The target was a phage tail fiber protein from Paenibacillus, possibly just one domain of it. The site was made mostly of loops and mixed hydrophobic side chains with arginines. The binder was a 121-residue nanobody, numbered here sequentially rather than by an antibody scheme.

Target: MAALTNYAEARLLNYLFRTGNVYVALYKTNPSDSNTGEEVSGGSYARQLISFGDPTQIADKGTIKNSSDVVFPVATAEWGTIAYVGVTDAATGGNLLAYKAVTNPRAVLISDRVRFLSNEFSVEID

Starting nanobody: EVQLVESGGGLVQPGGSLRLSCAASGRTSGIYDMGWFRQAPGKGRELVASIDLRDGDTYYPDSVEGRFTISRDNAKRMVYLQMNSLRAEDTAVYYCAAMEHLGEFDQWRYWGQGTQVTVSS

Backbone model:
Amino acid sequence: MAALTNYAEARLLNYLFRTGNVYVALYKTNPSDSNTGEEVSGGSYARQLISFGDPTQIADKGTIKNSSDVVFPVATAEWGTIAYVGVTDAATGGNLLAYKAVTNPRAVLISDRVRFLSNEFSVEID
Amino acid sequence: EVQLVESGGGLVQPGGSLRLSCAASGRTSGIYDMGWFRQAPGKGRELVASIDLRDGDTYYPDSVEGRFTISRDNAKRMVYLQMNSLRAEDTAVYYCAAMEHLGEFDQWRYWGQGTQVTVSS
Repeated sequence: MAALTNYAEARLLNYLFRTGNVYVALYKTNPSDSNTGEEVSGGSYARQLISFGDPTQIADKGTIKNSSDVVFPVATAEWGTIAYVGVTDAATGGNLLAYKAVTNPRAVLISDRVRFLSNEFSVEID
Repeated sequence: EVQLVESGGGLVQPGGSLRLSCAASGRTSGIYDMGWFRQAPGKGRELVASIDLRDGDTYYPDSVEGRFTISRDNAKRMVYLQMNSLRAEDTAVYYCAAMEHLGEFDQWRYWGQGTQVTVSS
């Protein structure tokens, strides 16, 4: 199996995440590569636009990180336990581009908030 | 490490107004939101107003929207709740709270001691 070069990793990251609008989505169950997970719904929940900075190399992996904060609305319903996060190509529907497990899953109750500060949300390719 | 002190509670007639104040002291790094919760006897604590300390964005539940206004003075480390058109249902202990960013999930971690608001004729 051929490995991607640093140049190719950067080109793919730029293409997927920096040429159009992409959004953070929150999942209660593992979305898998087939996008079969249960996304949060209800209350004030909506996917949030995310902007990424230039790709870099970290530990020999192409890496891209959010260039500004991503702040979800104050929850107006229980969103459940968030176990995974994903990046989609649309604010609703669309396609799942990437996903990862949350390090410390936690219930999001009414009045709670989910926030990714600048550089806290990353996608890697190797 | 953040301390919150409320003031301004009291007794008021229906239709009246009160202004609550919250003074924050201590280490405020990592605090992104402040807000007001209330708790009536036998009820759970509910958020009635919140403000993002960086951009001033506010949230109100339907029960108080249009009647309550949260504001901030970052230089004085103060947050205020202007409560207008008060109703008997607004009777509760009101708590100032601060939300700390802890990884991906923010938490209402710091709480004041509460101030009583009583709306009665």

Structures and outcomes alike came from a prediction model, with nothing measured in the lab. At the start, the nanobody's CDR3 loop lay along the target's Ser111 to Leu117, and acidic residues from all three CDRs paired with the target's Arg115. Each round altered the template, meaning the best design so far.

Round 1 put valine in place of Tyr59 in CDR2 and leucine in place of Phe105 in CDR3, and predicted binding was far weaker. Valine still reached the target's Val74 but not Thr76. Leucine gained the target's Pro105 and a backbone hydrogen bond to Arg106, but lost Ile82 and Val108. Reduced hydrophobic coverage at either position could have been responsible.

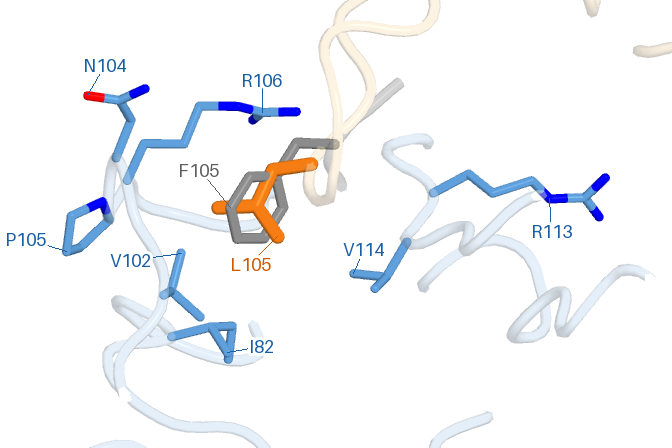
Leucine (orange) in place of Phe105 (gray), with target residues in blue, including Ile82, Val102, Pro105 and Arg106. Throughout, dashed lines are the polar contacts of just the one model drawn; the description keeps to bonds found in a majority of the models.

Serine in place of Gly30 in CDR1, with arginine in place of His101 in CDR3, made a poorer predicted binder in round 2. Position 30 had no lasting contact either way. Arginine turned histidine's hydrogen bond with the target's Glu120 into a salt bridge, but also set a positive charge beside the target's Arg115, a possible cost.

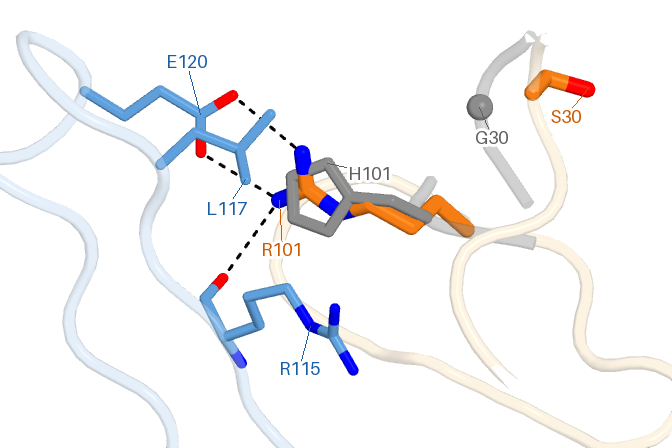
Arginine in place of His101 and serine in place of Gly30, with the target's Arg115, Leu117 and Glu120.

In round 3, glutamine in place of Glu104 in CDR3 left predicted binding about the same. Both residues rested against the target's Phe116 and made a main-chain hydrogen bond with Arg115, so the negative charge seemed dispensable.

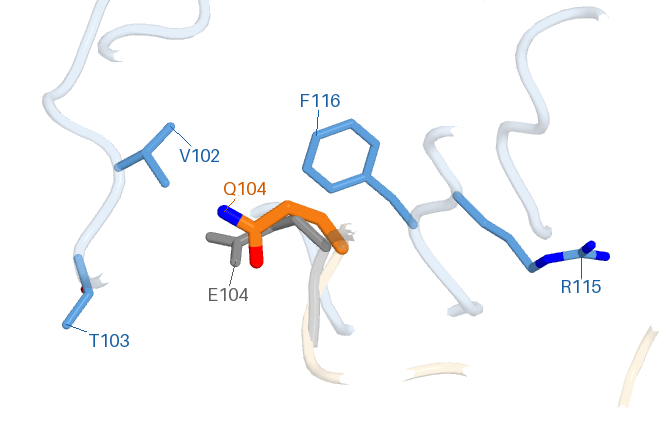
Glutamine in place of Glu104, near the target's Arg115 and Phe116.

Histidine in place of Asp57 in CDR2 made little difference to the score in round 4. Aspartate had only grazed the target's Arg113, and histidine found no steady partner.

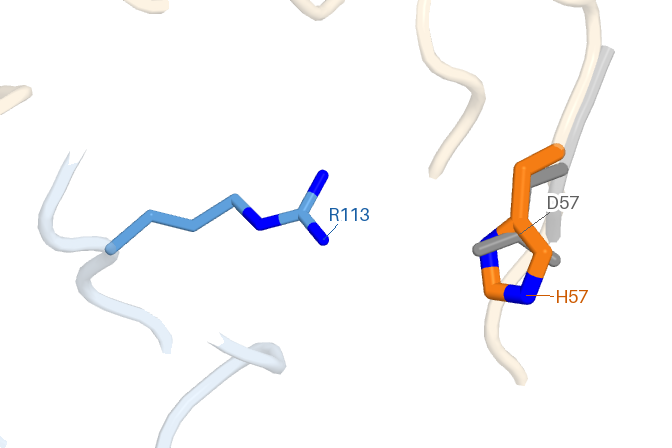
Histidine in place of Asp57, with the target's Arg113.

Round 5 combined glutamate in place of Asp52 in CDR2 with phenylalanine in place of Glu104, and predicted binding was stronger. Position 52 kept its salt bridge to the target's Arg115. Phenylalanine kept the main-chain bond and the contact with the target's Phe116, and added Val85, Val102 and Val114. An aromatic ring suits such a hydrophobic cluster, though this round could not separate the substitutions. Both entered the template.

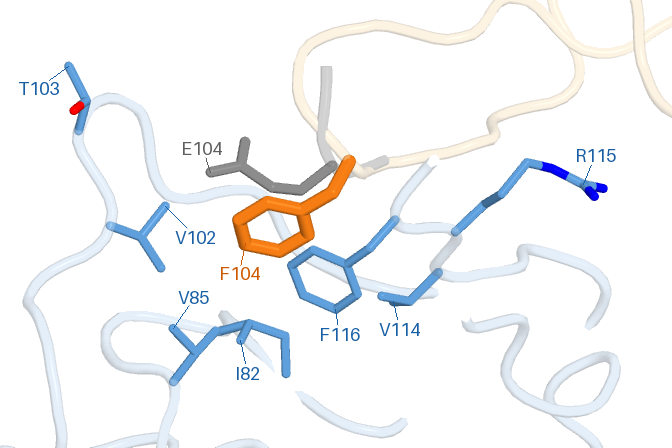
Phenylalanine in place of Glu104, among the target's Val85, Val102, Val114 and Phe116.

Leucine in place of Asp106 in CDR3 was predicted to boost binding in round 6, and it was carried forward. It preserved the main-chain hydrogen bond with the target's Arg113 and lay against both Arg113 and Arg115. Aspartate's salt bridge to Arg115 disappeared, as did the bridges from the nanobody's Asp33 to Arg113 and Glu52 to Arg115. Perhaps a carboxylate here cost more in lost hydration, or in repulsion from other acids, than its pairing repaid.

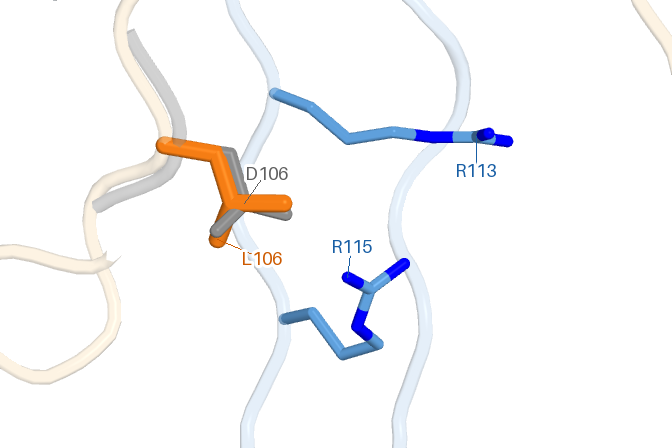
Leucine in place of Asp106, beside the target's Arg113 and Arg115.

With glutamate in place of Leu106 and aspartate in place of Arg109, both in CDR3, round 7 was far inferior by the score. Glutamate formed salt bridges with the target's Arg113 and Arg115, and aspartate removed a like charge near the target's Arg106. However, the nanobody's Asp33 switched from Arg115 to Arg113, and its Leu47 and Tyr59 lost their contacts. Extra acids may have upset the existing pairing, although neither substitution was tested alone.

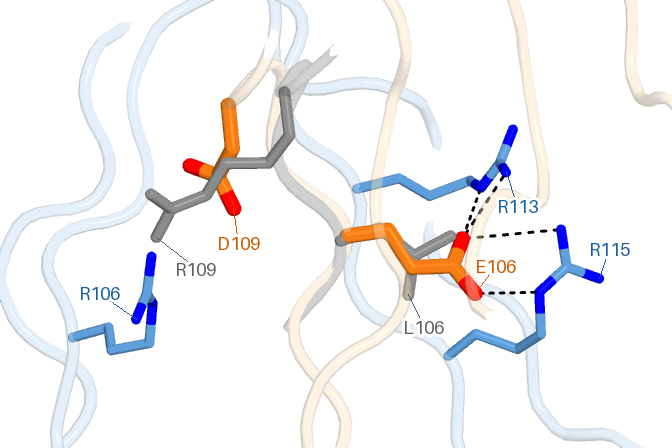
Glutamate in place of Leu106 and aspartate in place of Arg109, with the target's Arg106, Arg113 and Arg115.

In round 8, leucine in place of Phe104 was predicted to weaken binding greatly. It still touched the target's Val102, Val114 and Phe116 but fell short of Val85. Hydrophobicity alone was apparently insufficient without the ring's reach and shape.

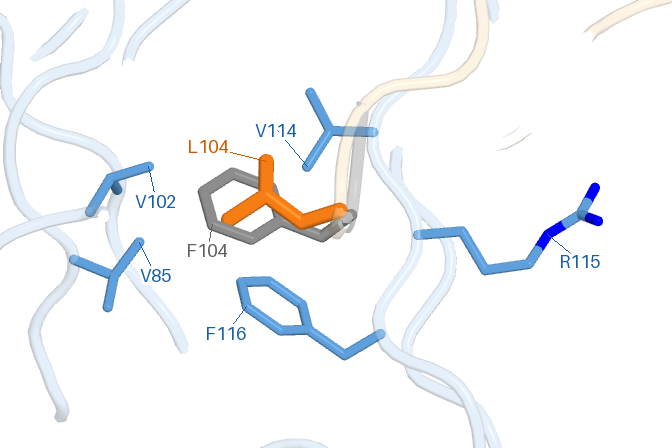
Leucine in place of Phe104, with the target's Val85, Val102, Val114 and Phe116.

Predicted binding held steady in round 9, with methionine in place of Tyr32 in CDR1. Methionine leaned on the target's Leu117 as tyrosine had, suggesting that this contact needed no ring.

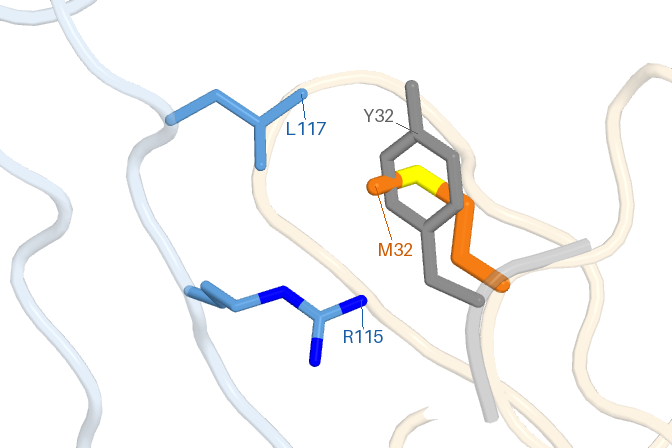
Methionine in place of Tyr32, near the target's Arg115 and Leu117.

Round 10 placed glycine in place of Leu106 and tyrosine in place of Trp108 in CDR3, with no clear change in predicted binding. Glycine gave up the side-chain packing but retained the main-chain bond to the target's Arg113. Tyrosine stayed against the target's Ser111 without tryptophan's hydrogen bond. Leucine's earlier benefit may therefore have come mainly from removing aspartate.

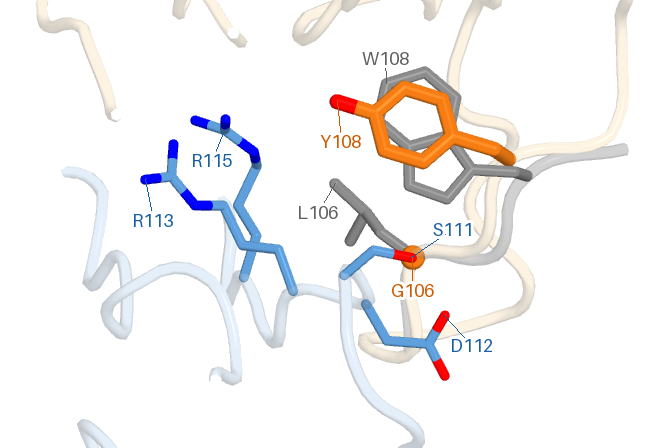
Glycine in place of Leu106 and tyrosine in place of Trp108, with the target's Ser111, Arg113 and Arg115.

Alanine in place of Asp33 in CDR1 gave a far poorer predicted binder in round 11. The salt bridge to the target's Arg115 vanished, and alanine made no stable contact. The nanobody's Tyr32, Arg54 and Met99 also lost hold of the target's Leu117, Asp69 and Arg113, respectively. Asp33 thus appeared to anchor the surrounding interface.

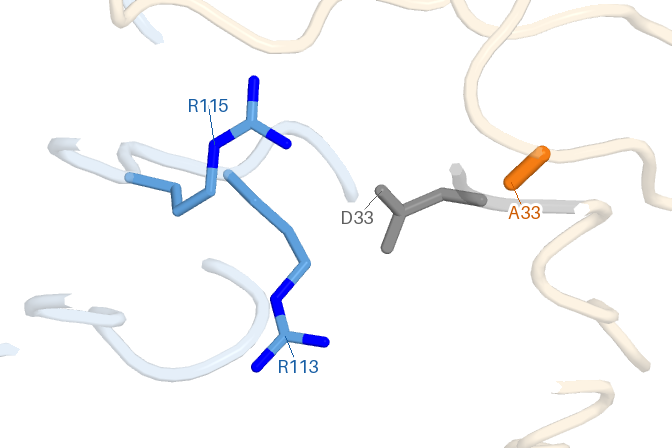
Alanine in place of Asp33, with the target's Arg113 and Arg115.

In round 12, glutamate in place of His101 was predicted to diminish binding. It traded contact with the target's Leu117 for a salt bridge to Arg115, while the nanobody's Asp33 moved from Arg115 to Arg113 and its Tyr32 left Leu117. The new acid may have competed with Asp33 for its partner.

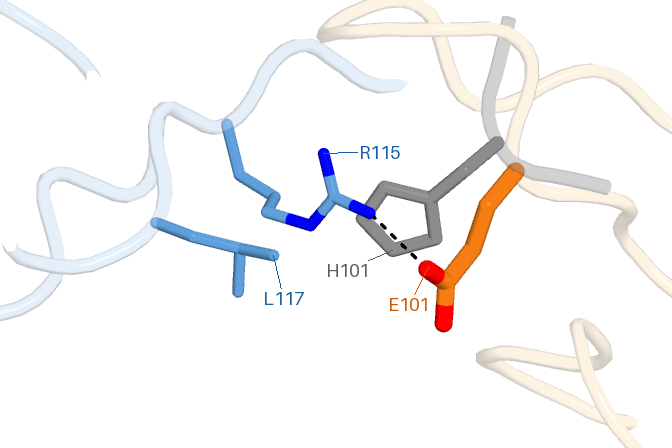
Glutamate in place of His101, near the target's Arg115 and Leu117.

Tyrosine in place of Trp108, this time alone, scored about level with the template in round 13. The ring still covered the target's Ser111, and the lost hydrogen bond to that residue's backbone seemed to matter little.

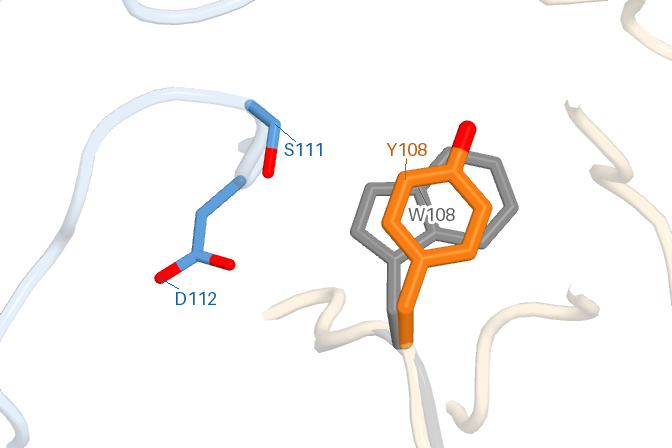
Tyrosine in place of Trp108, with the target's Ser111 and Asp112.

Round 14 used arginine in place of Tyr32, and predicted binding was essentially unchanged. Arginine maintained contact with the target's Leu117, presumably through its aliphatic stem, and its charge was tolerated close to Arg115.

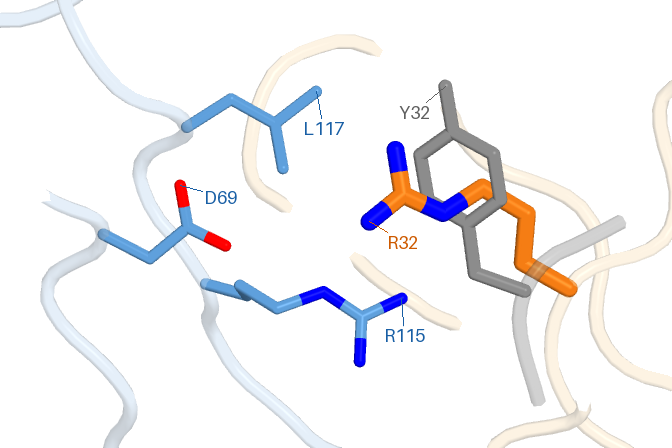
Arginine in place of Tyr32, with the target's Asp69, Arg115 and Leu117.

Leucine in place of Tyr32, together with valine in place of Asp57, produced a comparable predicted binder in round 15. Leucine also met the target's Leu117, while valine had no persistent contact. The nanobody's Asp33 and Glu52 gained salt bridges to the target's arginines without evident benefit.

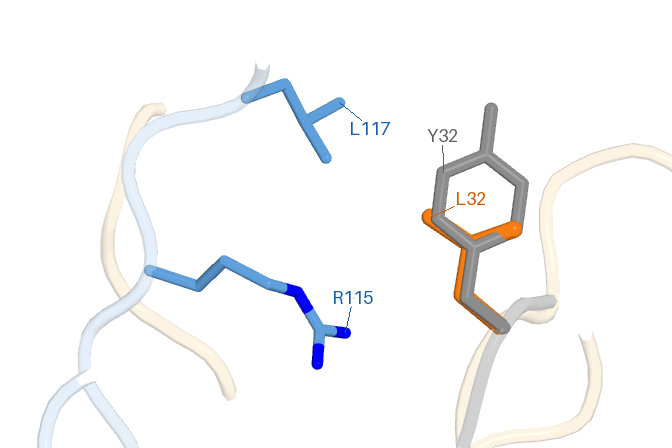
Leucine in place of Tyr32, near the target's Arg115 and Leu117.

For glycine in place of Phe104, in round 16, predicted binding was much weaker. The main-chain bond to the target's Arg115 survived, but this position no longer touched Val85, Val102, Val114 or Phe116. As with leucine, the loss pointed to the ring as a major contributor.

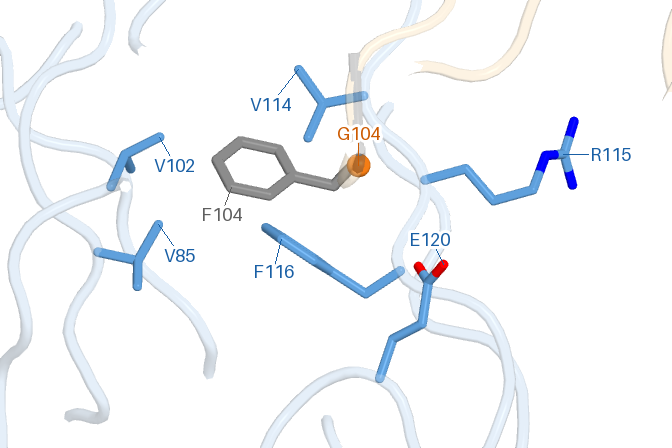
Glycine in place of Phe104, with the target's Val85, Val102, Val114 and Phe116.

Isoleucine in place of Met99 in CDR3 was inferior by the score in round 17. Methionine had lain against the target's Asp112 and Arg113, whereas isoleucine held neither. The shorter, branched side chain probably could not span the gap.

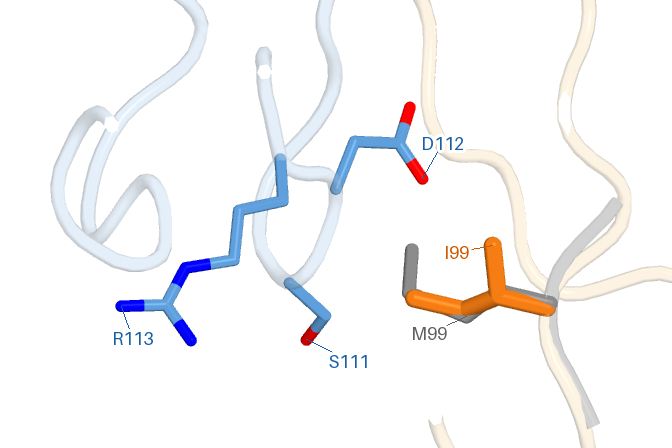
Isoleucine in place of Met99, with the target's Ser111, Asp112 and Arg113.

Round 18 paired tryptophan in place of Glu52 with lysine in place of Tyr59, which was predicted to weaken binding sharply. Glutamate had only brushed the target's Arg115, and tryptophan pressed against both Arg115 and Leu117. Lysine lost the target's Val74, and the framework's Leu47 came away from the target's Ser111. Either added bulk or the missing tyrosine could explain the drop.

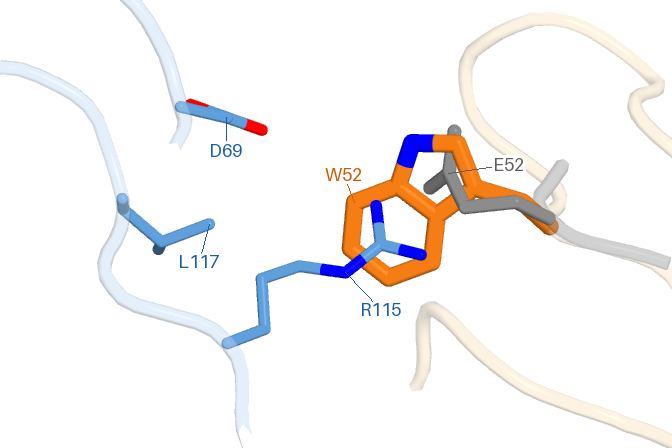
Tryptophan in place of Glu52, with the target's Asp69, Arg115 and Leu117.

The best design was that of round 6, with glutamate in place of Asp52, phenylalanine in place of Glu104 and leucine in place of Asp106. Its predicted binding was far stronger than the starting nanobody's, and its interface was modelled with confidence.

Final nanobody: EVQLVESGGGLVQPGGSLRLSCAASGRTSGIYDMGWFRQAPGKGRELVASIELRDGDTYYPDSVEGRFTISRDNAKRMVYLQMNSLRAEDTAVYYCAAMEHLGFFLQWRYWGQGTQVTVSS

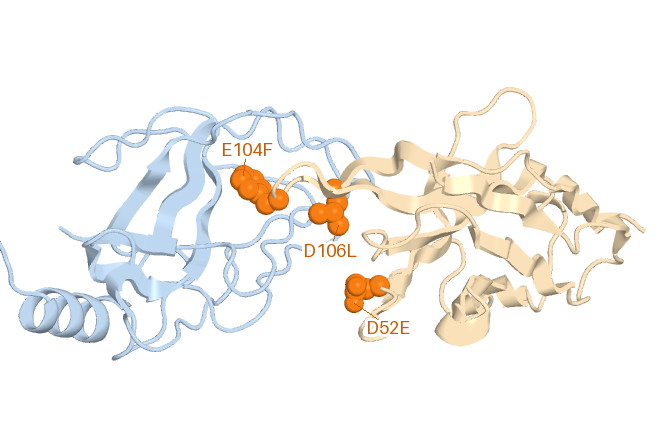
The final complex, with the target in pale blue, the nanobody in pale orange and the changed side chains as orange spheres.

Overall, the predictions favored a CDR3 that made main-chain hydrogen bonds to the target's Arg113 and Arg115 and set the nanobody's Phe104 against the target's Val85, Val102, Val114 and Phe116. They also favored Asp33 in the nanobody as the partner of Arg115, a long, flexible methionine at 99, histidine at 101 and an uncharged residue at 106. The nanobody's aromatic Phe105 and Tyr59 looked worth keeping, though they were only changed in double substitutions. Its positions 32 and 57 tolerated varied side chains, and 108 accepted either tryptophan or tyrosine. The changes to avoid were shrinking Phe104, removing Asp33 and crowding more acids around the target's arginines, where extra salt bridges did not bring stronger predicted binding.